# Reshaping a nanobody against a DUF6883 protein

The starting design is a nanobody that rests all three CDR loops, and some framework, against the helices and strands of a DUF6883 domain-containing protein from Chromatiaceae. All structures and binding outcomes here are computed, not measured.

Target: MKIPNYSNAVVEARKVADYLLSLKHPEGESKARFFLGWGFSRRRWQLLASALTKHAEENDYSAAIQGKHGTKYVVVGSISAPKGTTPPIKTIWMVDDEEEYPRLITAYPES

Starting nanobody: EVQLVESGGGLVQAGGSLRLSCVASGISLGFDDLAWYRQPPGNERDWVATIIDSFTSYADSVKGRFTVSRDNAKNTLYLQMNSLEPEDTATYYCWDKVDEIWGQGTLVTVSS

Backbone model:
Amino acid sequence: MKIPNYSNAVVEARKVADYLLSLKHPEGESKARFFLGWGFSRRRWQLLASALTKHAEENDYSAAIQGKHGTKYVVVGSISAPKGTTPPIKTIWMVDDEEEYPRLITAYPES
Amino acid sequence: EVQLVESGGGLVQAGGSLRLSCVASGISLGFDDLAWYRQPPGNERDWVATIIDSFTSYADSVKGRFTVSRDNAKNTLYLQMNSLEPEDTATYYCWDKVDEIWGQGTLVTVSS
Repeated sequence: MKIPNYSNAVVEARKVADYLLSLKHPEGESKARFFLGWGFSRRRWQLLASALTKHAEENDYSAAIQGKHGTKYVVVGSISAPKGTTPPIKTIWMVDDEEEYPRLITAYPES
Repeated sequence: EVQLVESGGGLVQAGGSLRLSCVASGISLGFDDLAWYRQPPGNERDWVATIIDSFTSYADSVKGRFTVSRDNAKNTLYLQMNSLEPEDTATYYCWDKVDEIWGQGTLVTVSS
């Protein structure tokens, strides 16, 4: 079963460019090293944003958990990376209370 | 009610150890992106460590001395602090990035 309203999933530009692809963010640097190492780049941040929305569209969620602000969804599956690899990743999405669309919270390698 | 509650802080001599706990209630920490931060007296809140599943990372100032871990059955995040130094004196907070919730903090004082 896919996350609800996956065709309208949102990946915010700041989440990608200033966190997941930023070596300057102390908390996010380790995640950025993975995505940059797979060939994503801040200059073409839209490629990662598109890969993350496609990840939610193509894979079933593995968990749905009640959070403070809504329902959290965990999605596991591979993404197509610019270097030609298909690394497995985990994405976490929130459907806020009173909202209908999922928004990306974070993404990182699946181990 | 949704909250994170830290405990385990206190006064310890330099070179000593403490284990901090952060217990969640009203939510499952599950697979959340969790972190420890600390705020030294008179300073801003600084990142200390992050755990996501089994993936961990640490600020350079604590590498090799601190270990973050989680016990999903107990809905608890831990920070094991070894070889404590006076500069580690701070209020320590747990942070759930997914739910965007801070804990209330637990004070750690390291005496020389």

Numbering is sequential along each chain. Binder CDR1 faces target V74 and K31, CDR2 covers target F34 and Y108, and CDR3 reaches target Y19 and K72. Replacements are always in the binder, and each mutant is compared with the current lead, initially the starting design.

## D53Q + S57M + E100R

Binder D53 pairs with target K90 and touches Y108. Binder S57 grazes target S30, and binder E100 grazes target H69 and R103. How would these replacements change the interaction?

Result: They are predicted to weaken it. No reliable pose emerges. Losing the K90 salt bridge may contribute, but the three effects cannot be separated.

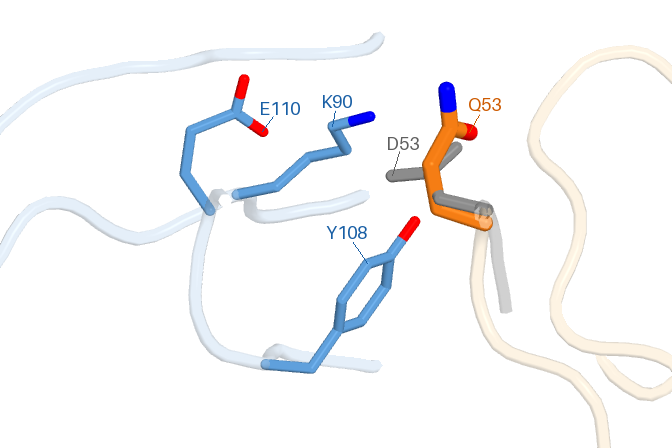
D53Q overlaid on the earlier pose near target K90, Y108 and E110, with the old side chain gray, the new one orange and target residues blue. In every panel, a dashed line is a polar contact in that particular model; the description keeps to bonds found in a majority of the models.

## S28D + F31D + V98I

Binder S28 brushes target I65 and K72, binder F31 rests on target A63 and V74, and binder V98 meets target K72, I92 and I105. Would this combination hurt binding?

Result: Yes, it is predicted to hurt. The mutant's placement is uncertain, perhaps because charge now faces a nonpolar patch.

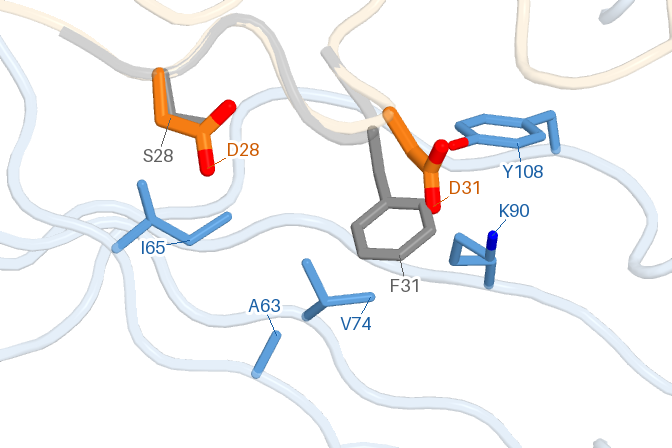
F31D and S28D overlaid on the earlier pose near target A63, I65 and V74.

## F55R

Binder F55 lies against target S30 and F34. With arginine here, would binding get stronger?

Result: No, it is expected to weaken. The complex cannot be modelled confidently. A flexible, charged chain probably suits target F34 less than an aromatic ring does.

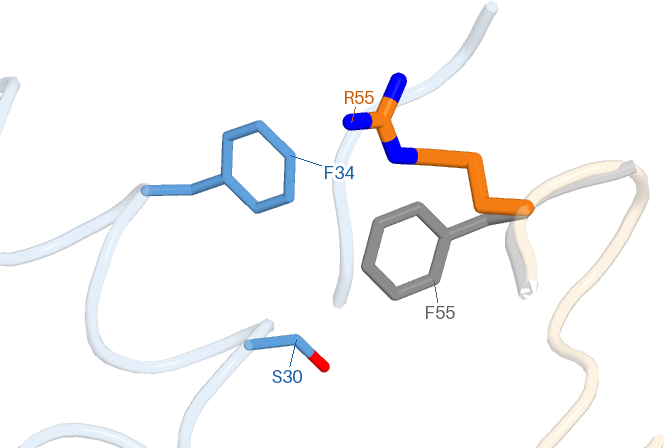
F55R overlaid on the earlier pose beside target S30 and F34.

## D33T + S57E + D99E

Binder D33 bonds with target Y19 and K31, and binder S57 skims target S30. Binder D99 pairs with target K72 and hydrogen-bonds to K68 and H69. How do these replacements alter the interaction?

Result: The predicted interaction is diminished, with no dependable pose. Threonine removes a charge and glutamate moves one outward, so either salt bridge could suffer.

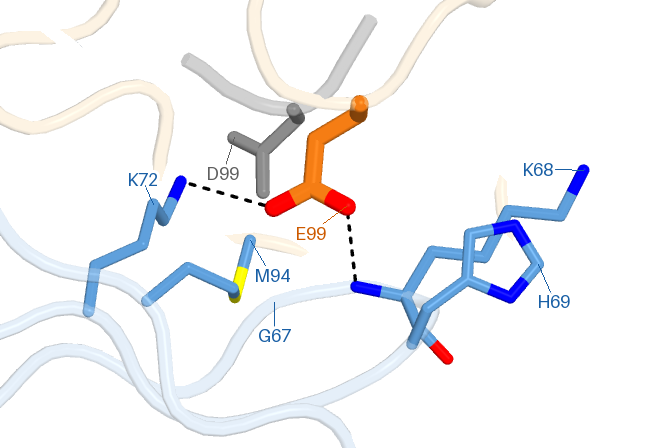
D99E beside target K68, H69 and K72.

## F31D

Binder F31 covers target A63 and V74. Does aspartate alone compromise binding?

Result: Yes, predicted binding is compromised. No convincing arrangement is found, suggesting that the starting pose relies on nonpolar cover here.

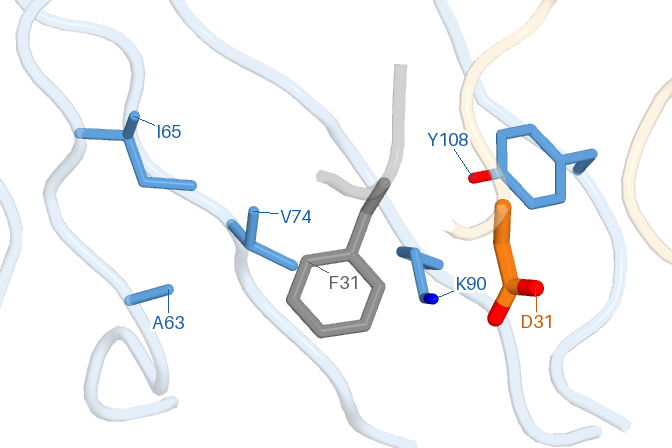
F31D near target A63, I65 and V74.

## G30P + S57G + K97R

Binder G30 has no stable contact, and binder S57 just reaches target S30. Binder K97 leans on target Y19, near the similarly charged K15. How would this trio change the interaction?

Result: It is predicted to strengthen it, and the mutant becomes the current lead. Binder P30 meets target V74 and K90, while G57 makes no lasting contact. Binder R97 hydrogen-bonds to target Y19, touches T106 and forms a salt bridge with E27.

The pose shifts: binder F31 leaves target V74, and binder D32 trades target K72 for K90 and Y108. Proline's rigidity and arginine's reach may both help, though neither is tested alone.

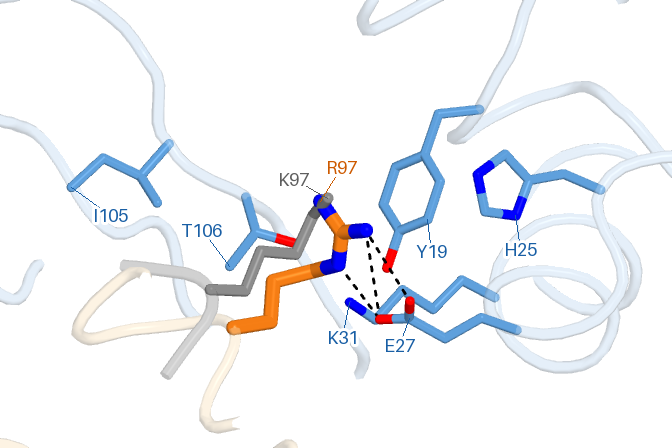
K97R among target Y19, E27, K31 and T106.

## L29I + R97L + D99R

Binder L29 touches target I65 and K72, binder R97 links target Y19 and E27, and binder D99 pairs with target K72. Would these replacements hurt binding?

Result: Yes, a large loss is predicted, and the pose is unresolved. Plausibly, leucine forfeits the E27 salt bridge while the new arginine repels K72.

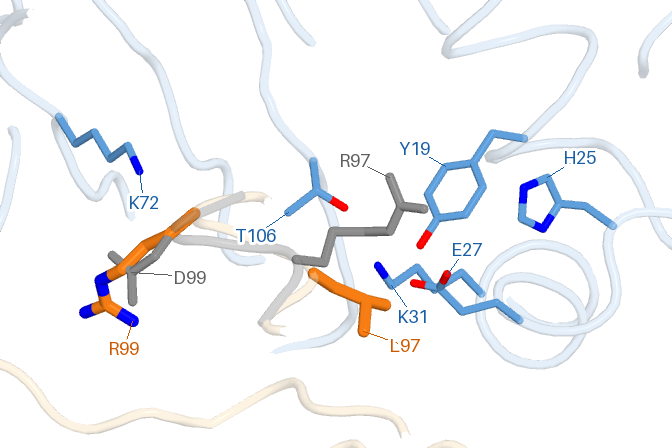
R97L and D99R overlaid on the earlier pose near target Y19, E27 and K72.

## I52V

Binder I52 sits against target K31 and Y108. With the smaller valine, would binding get stronger?

Result: Yes, it is modelled as stronger, and I52V joins the current lead. Valine keeps only Y108. Nearby, binder D33 bonds with target T106, binder D53 with target K90, and binder S54 with the backbone of target P109, although other contacts lapse. The loops may settle better, but valine's own contacts do not explain the gain.

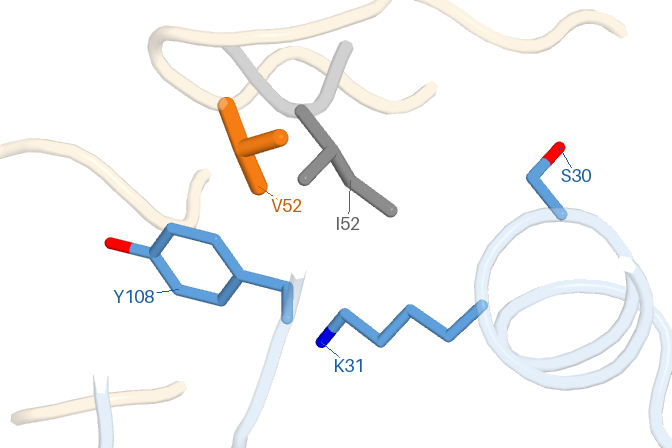
I52V beside target S30, K31 and Y108.

## L29D + D32E + V52Y

Binder L29 touches target I65, and binder V52 touches target Y108. Binder D32 now only grazes target K90, I92 and Y108. How do these replacements alter the interaction?

Result: The predicted interaction is enhanced, and all three carry forward. Binder D29 stays on target I65. Binder E32 bonds with target K90 and Y108, while binder D53 loses K90.

Binder Y52 spreads across target K31, F34, Y108 and P109, hydrogen-bonding to S30 and the K31 backbone. A ring with a polar tip seems well suited to this mixed surface, though this mutant cannot assign credit.

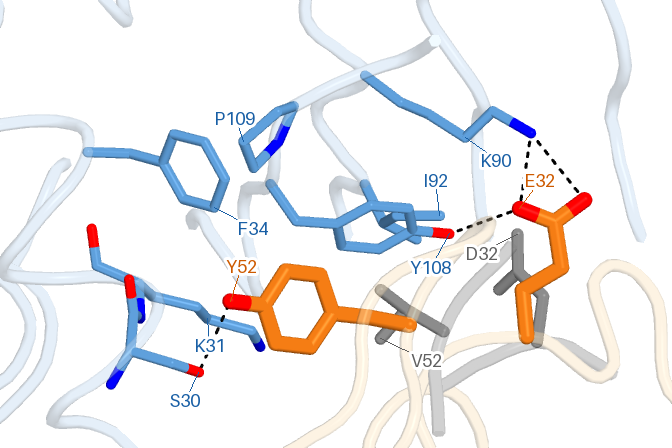
V52Y and D32E among target S30, K31, F34, K90 and Y108.

## D33N + S54R + R97Y

Binder D33 bonds with target K31 and T106, binder S54 with target S111, and binder R97 with target Y19 and E27. Does this set compromise binding?

Result: Yes, severely in the prediction, which yields no trustworthy pose. Removing the partners of both target K31 and E27 is a likely cause.

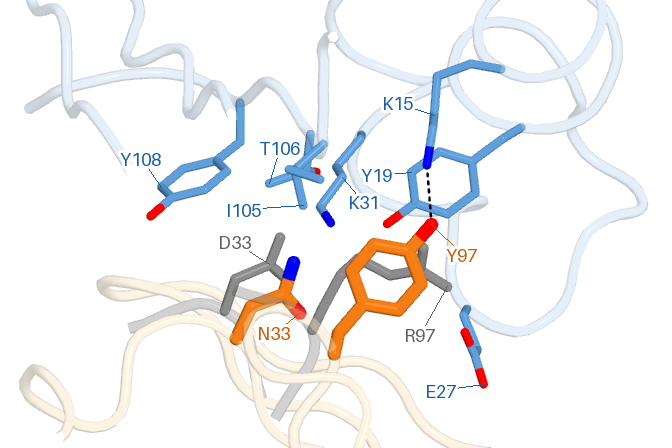
R97Y and D33N near target Y19, E27, K31 and T106.

## E32D

Binder E32 forms a salt bridge with target K90 and a hydrogen bond with Y108. How would returning to aspartate change the interaction?

Result: It is expected to strengthen it, giving a new current lead. Aspartate keeps both bonds and also nestles against Y108, so the shorter acid apparently fits more snugly.

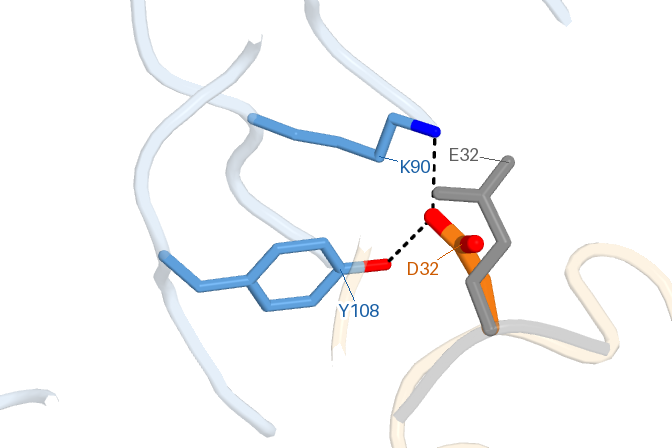
E32D beside target K90 and Y108.

## D33S + Y52V + D99L

Binder D33 and D99 pair with target K31 and K72 respectively, and binder Y52 spans target S30, F34 and Y108. Would these replacements hurt binding?

Result: Yes, they are predicted to hurt badly. The mutant cannot be placed reliably, probably because both acids and the broad ring disappear together.

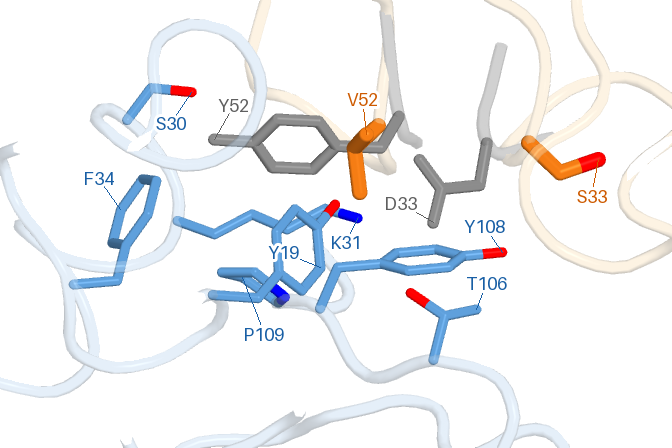
Y52V and D33S overlaid on the earlier pose near target K31, F34 and Y108.

## D53L

Binder D53 touches target Y108 and the similarly charged E110, and hydrogen-bonds to S111. With leucine here, would binding get stronger?

Result: No, it is predicted to weaken sharply. Leucine retains only Y108. Binder Y52 and F55 lose target P109, and binder S54 loses target S111. Aspartate's hydrogen bonds seem to secure the whole loop, outweighing any repulsion from E110.

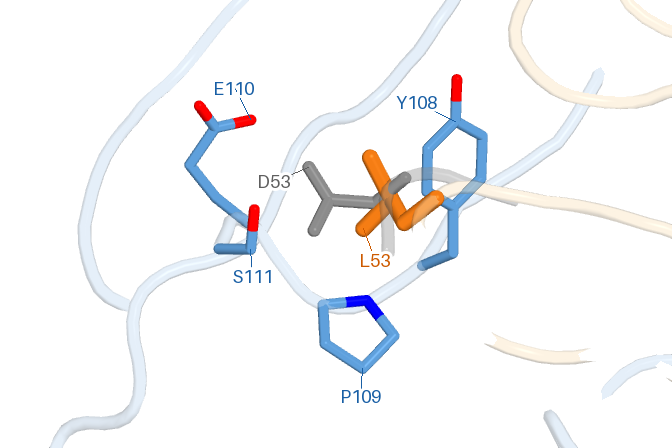
D53L near target Y108, P109, E110 and S111.

## D33Y + Y52I + V98I

Binder D33 bonds with target K31 and T106, binder Y52 covers target F34 and Y108, and binder V98 meets target K72 and I92. How do these replacements alter the interaction?

Result: The predicted interaction is greatly diminished, with no clear pose. Crowding at position 33 and the lost ring at 52 are both possible causes.

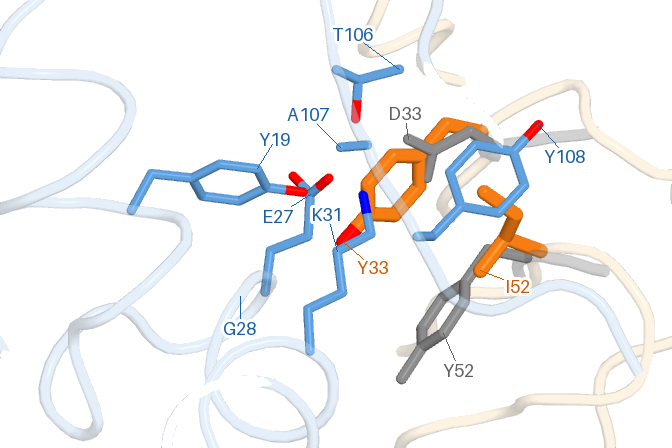
Y52I and D33Y overlaid on the earlier pose near target E27, K31 and Y108.

## D29T + D53S + E100P

Binder D29 touches target I65, and binder D53 bonds with target S111. Binder E100 now pairs with target R103 and touches I105. Does this combination compromise binding?

Result: Yes, heavily, according to the prediction. The docking is uncertain. Serine may not reproduce aspartate's bonds, and proline removes a charge while constraining CDR3.

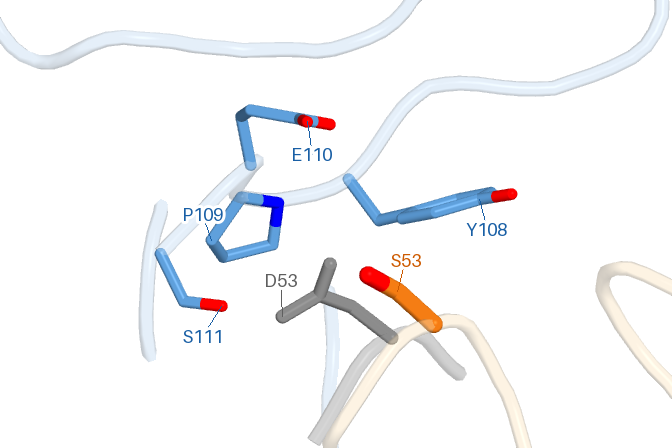
D53S near target Y108, E110 and S111.

## Y52I

Binder Y52 bonds with target S30 and K31 and covers F34, Y108 and P109. How would isoleucine alone change the interaction?

Result: It is predicted to weaken it greatly. Isoleucine reaches only K31 and Y108, and binder D53 loses its backbone bond to target S111. Tyrosine's breadth and hydrogen bonding both appear valuable.

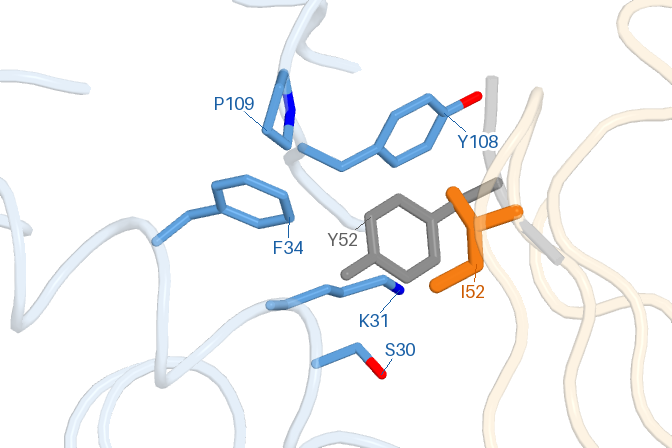
Y52I among target S30, K31, F34, Y108 and P109.

## Y52L

Binder Y52 again fills the space between target S30, K31, F34, Y108 and P109. Would leucine hurt binding?

Result: Yes, a steep loss is predicted, with no credible pose. Hydrophobic bulk alone seems a poor substitute for tyrosine.

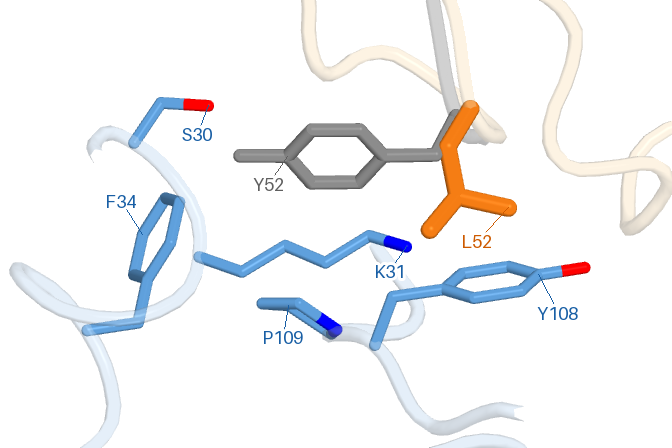
Y52L overlaid on the earlier pose near target S30, F34 and Y108.

## The overall best design

The best design is the lead produced by E32D. It differs from the start by L29D + G30P + I52Y + S57G + K97R, has a confidently modelled interface, and is predicted to bind far better.

Final nanobody: EVQLVESGGGLVQAGGSLRLSCVASGISDPFDDLAWYRQPPGNERDWVATIYDSFTGYADSVKGRFTVSRDNAKNTLYLQMNSLEPEDTATYYCWDRVDEIWGQGTLVTVSS

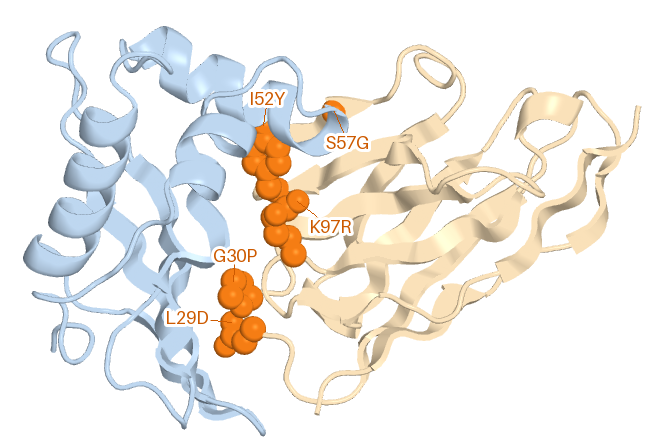
The final complex, with the target pale blue, the binder pale orange and side chains that differ from the start as orange spheres.

## What this target wants

The predictions favor a broad aromatic and polar contact from CDR2. Tyrosine at binder position 52 spans target S30, K31, F34, Y108 and P109, phenylalanine at 55 covers target F34, and aspartate at 53 bonds with target S111. Single replacements support all three.

They also favor matched charges, including aspartate over glutamate at binder 32 for target K90. Binder D33, R97, D99 and E100 pair with target K31, E27, K72 and R103 respectively, though these positions change only in combinations. Nonpolar binder P30 and V98 cover target V74 and I92, and framework Y37 and W47 meet target E27.

The predictions disfavor isoleucine or leucine in place of binder Y52, leucine at 53, arginine at 55 and, in the starting pose, aspartate at 31. Every mutant that removes the acid at binder 33 or 99 also fares worse, so both are best kept.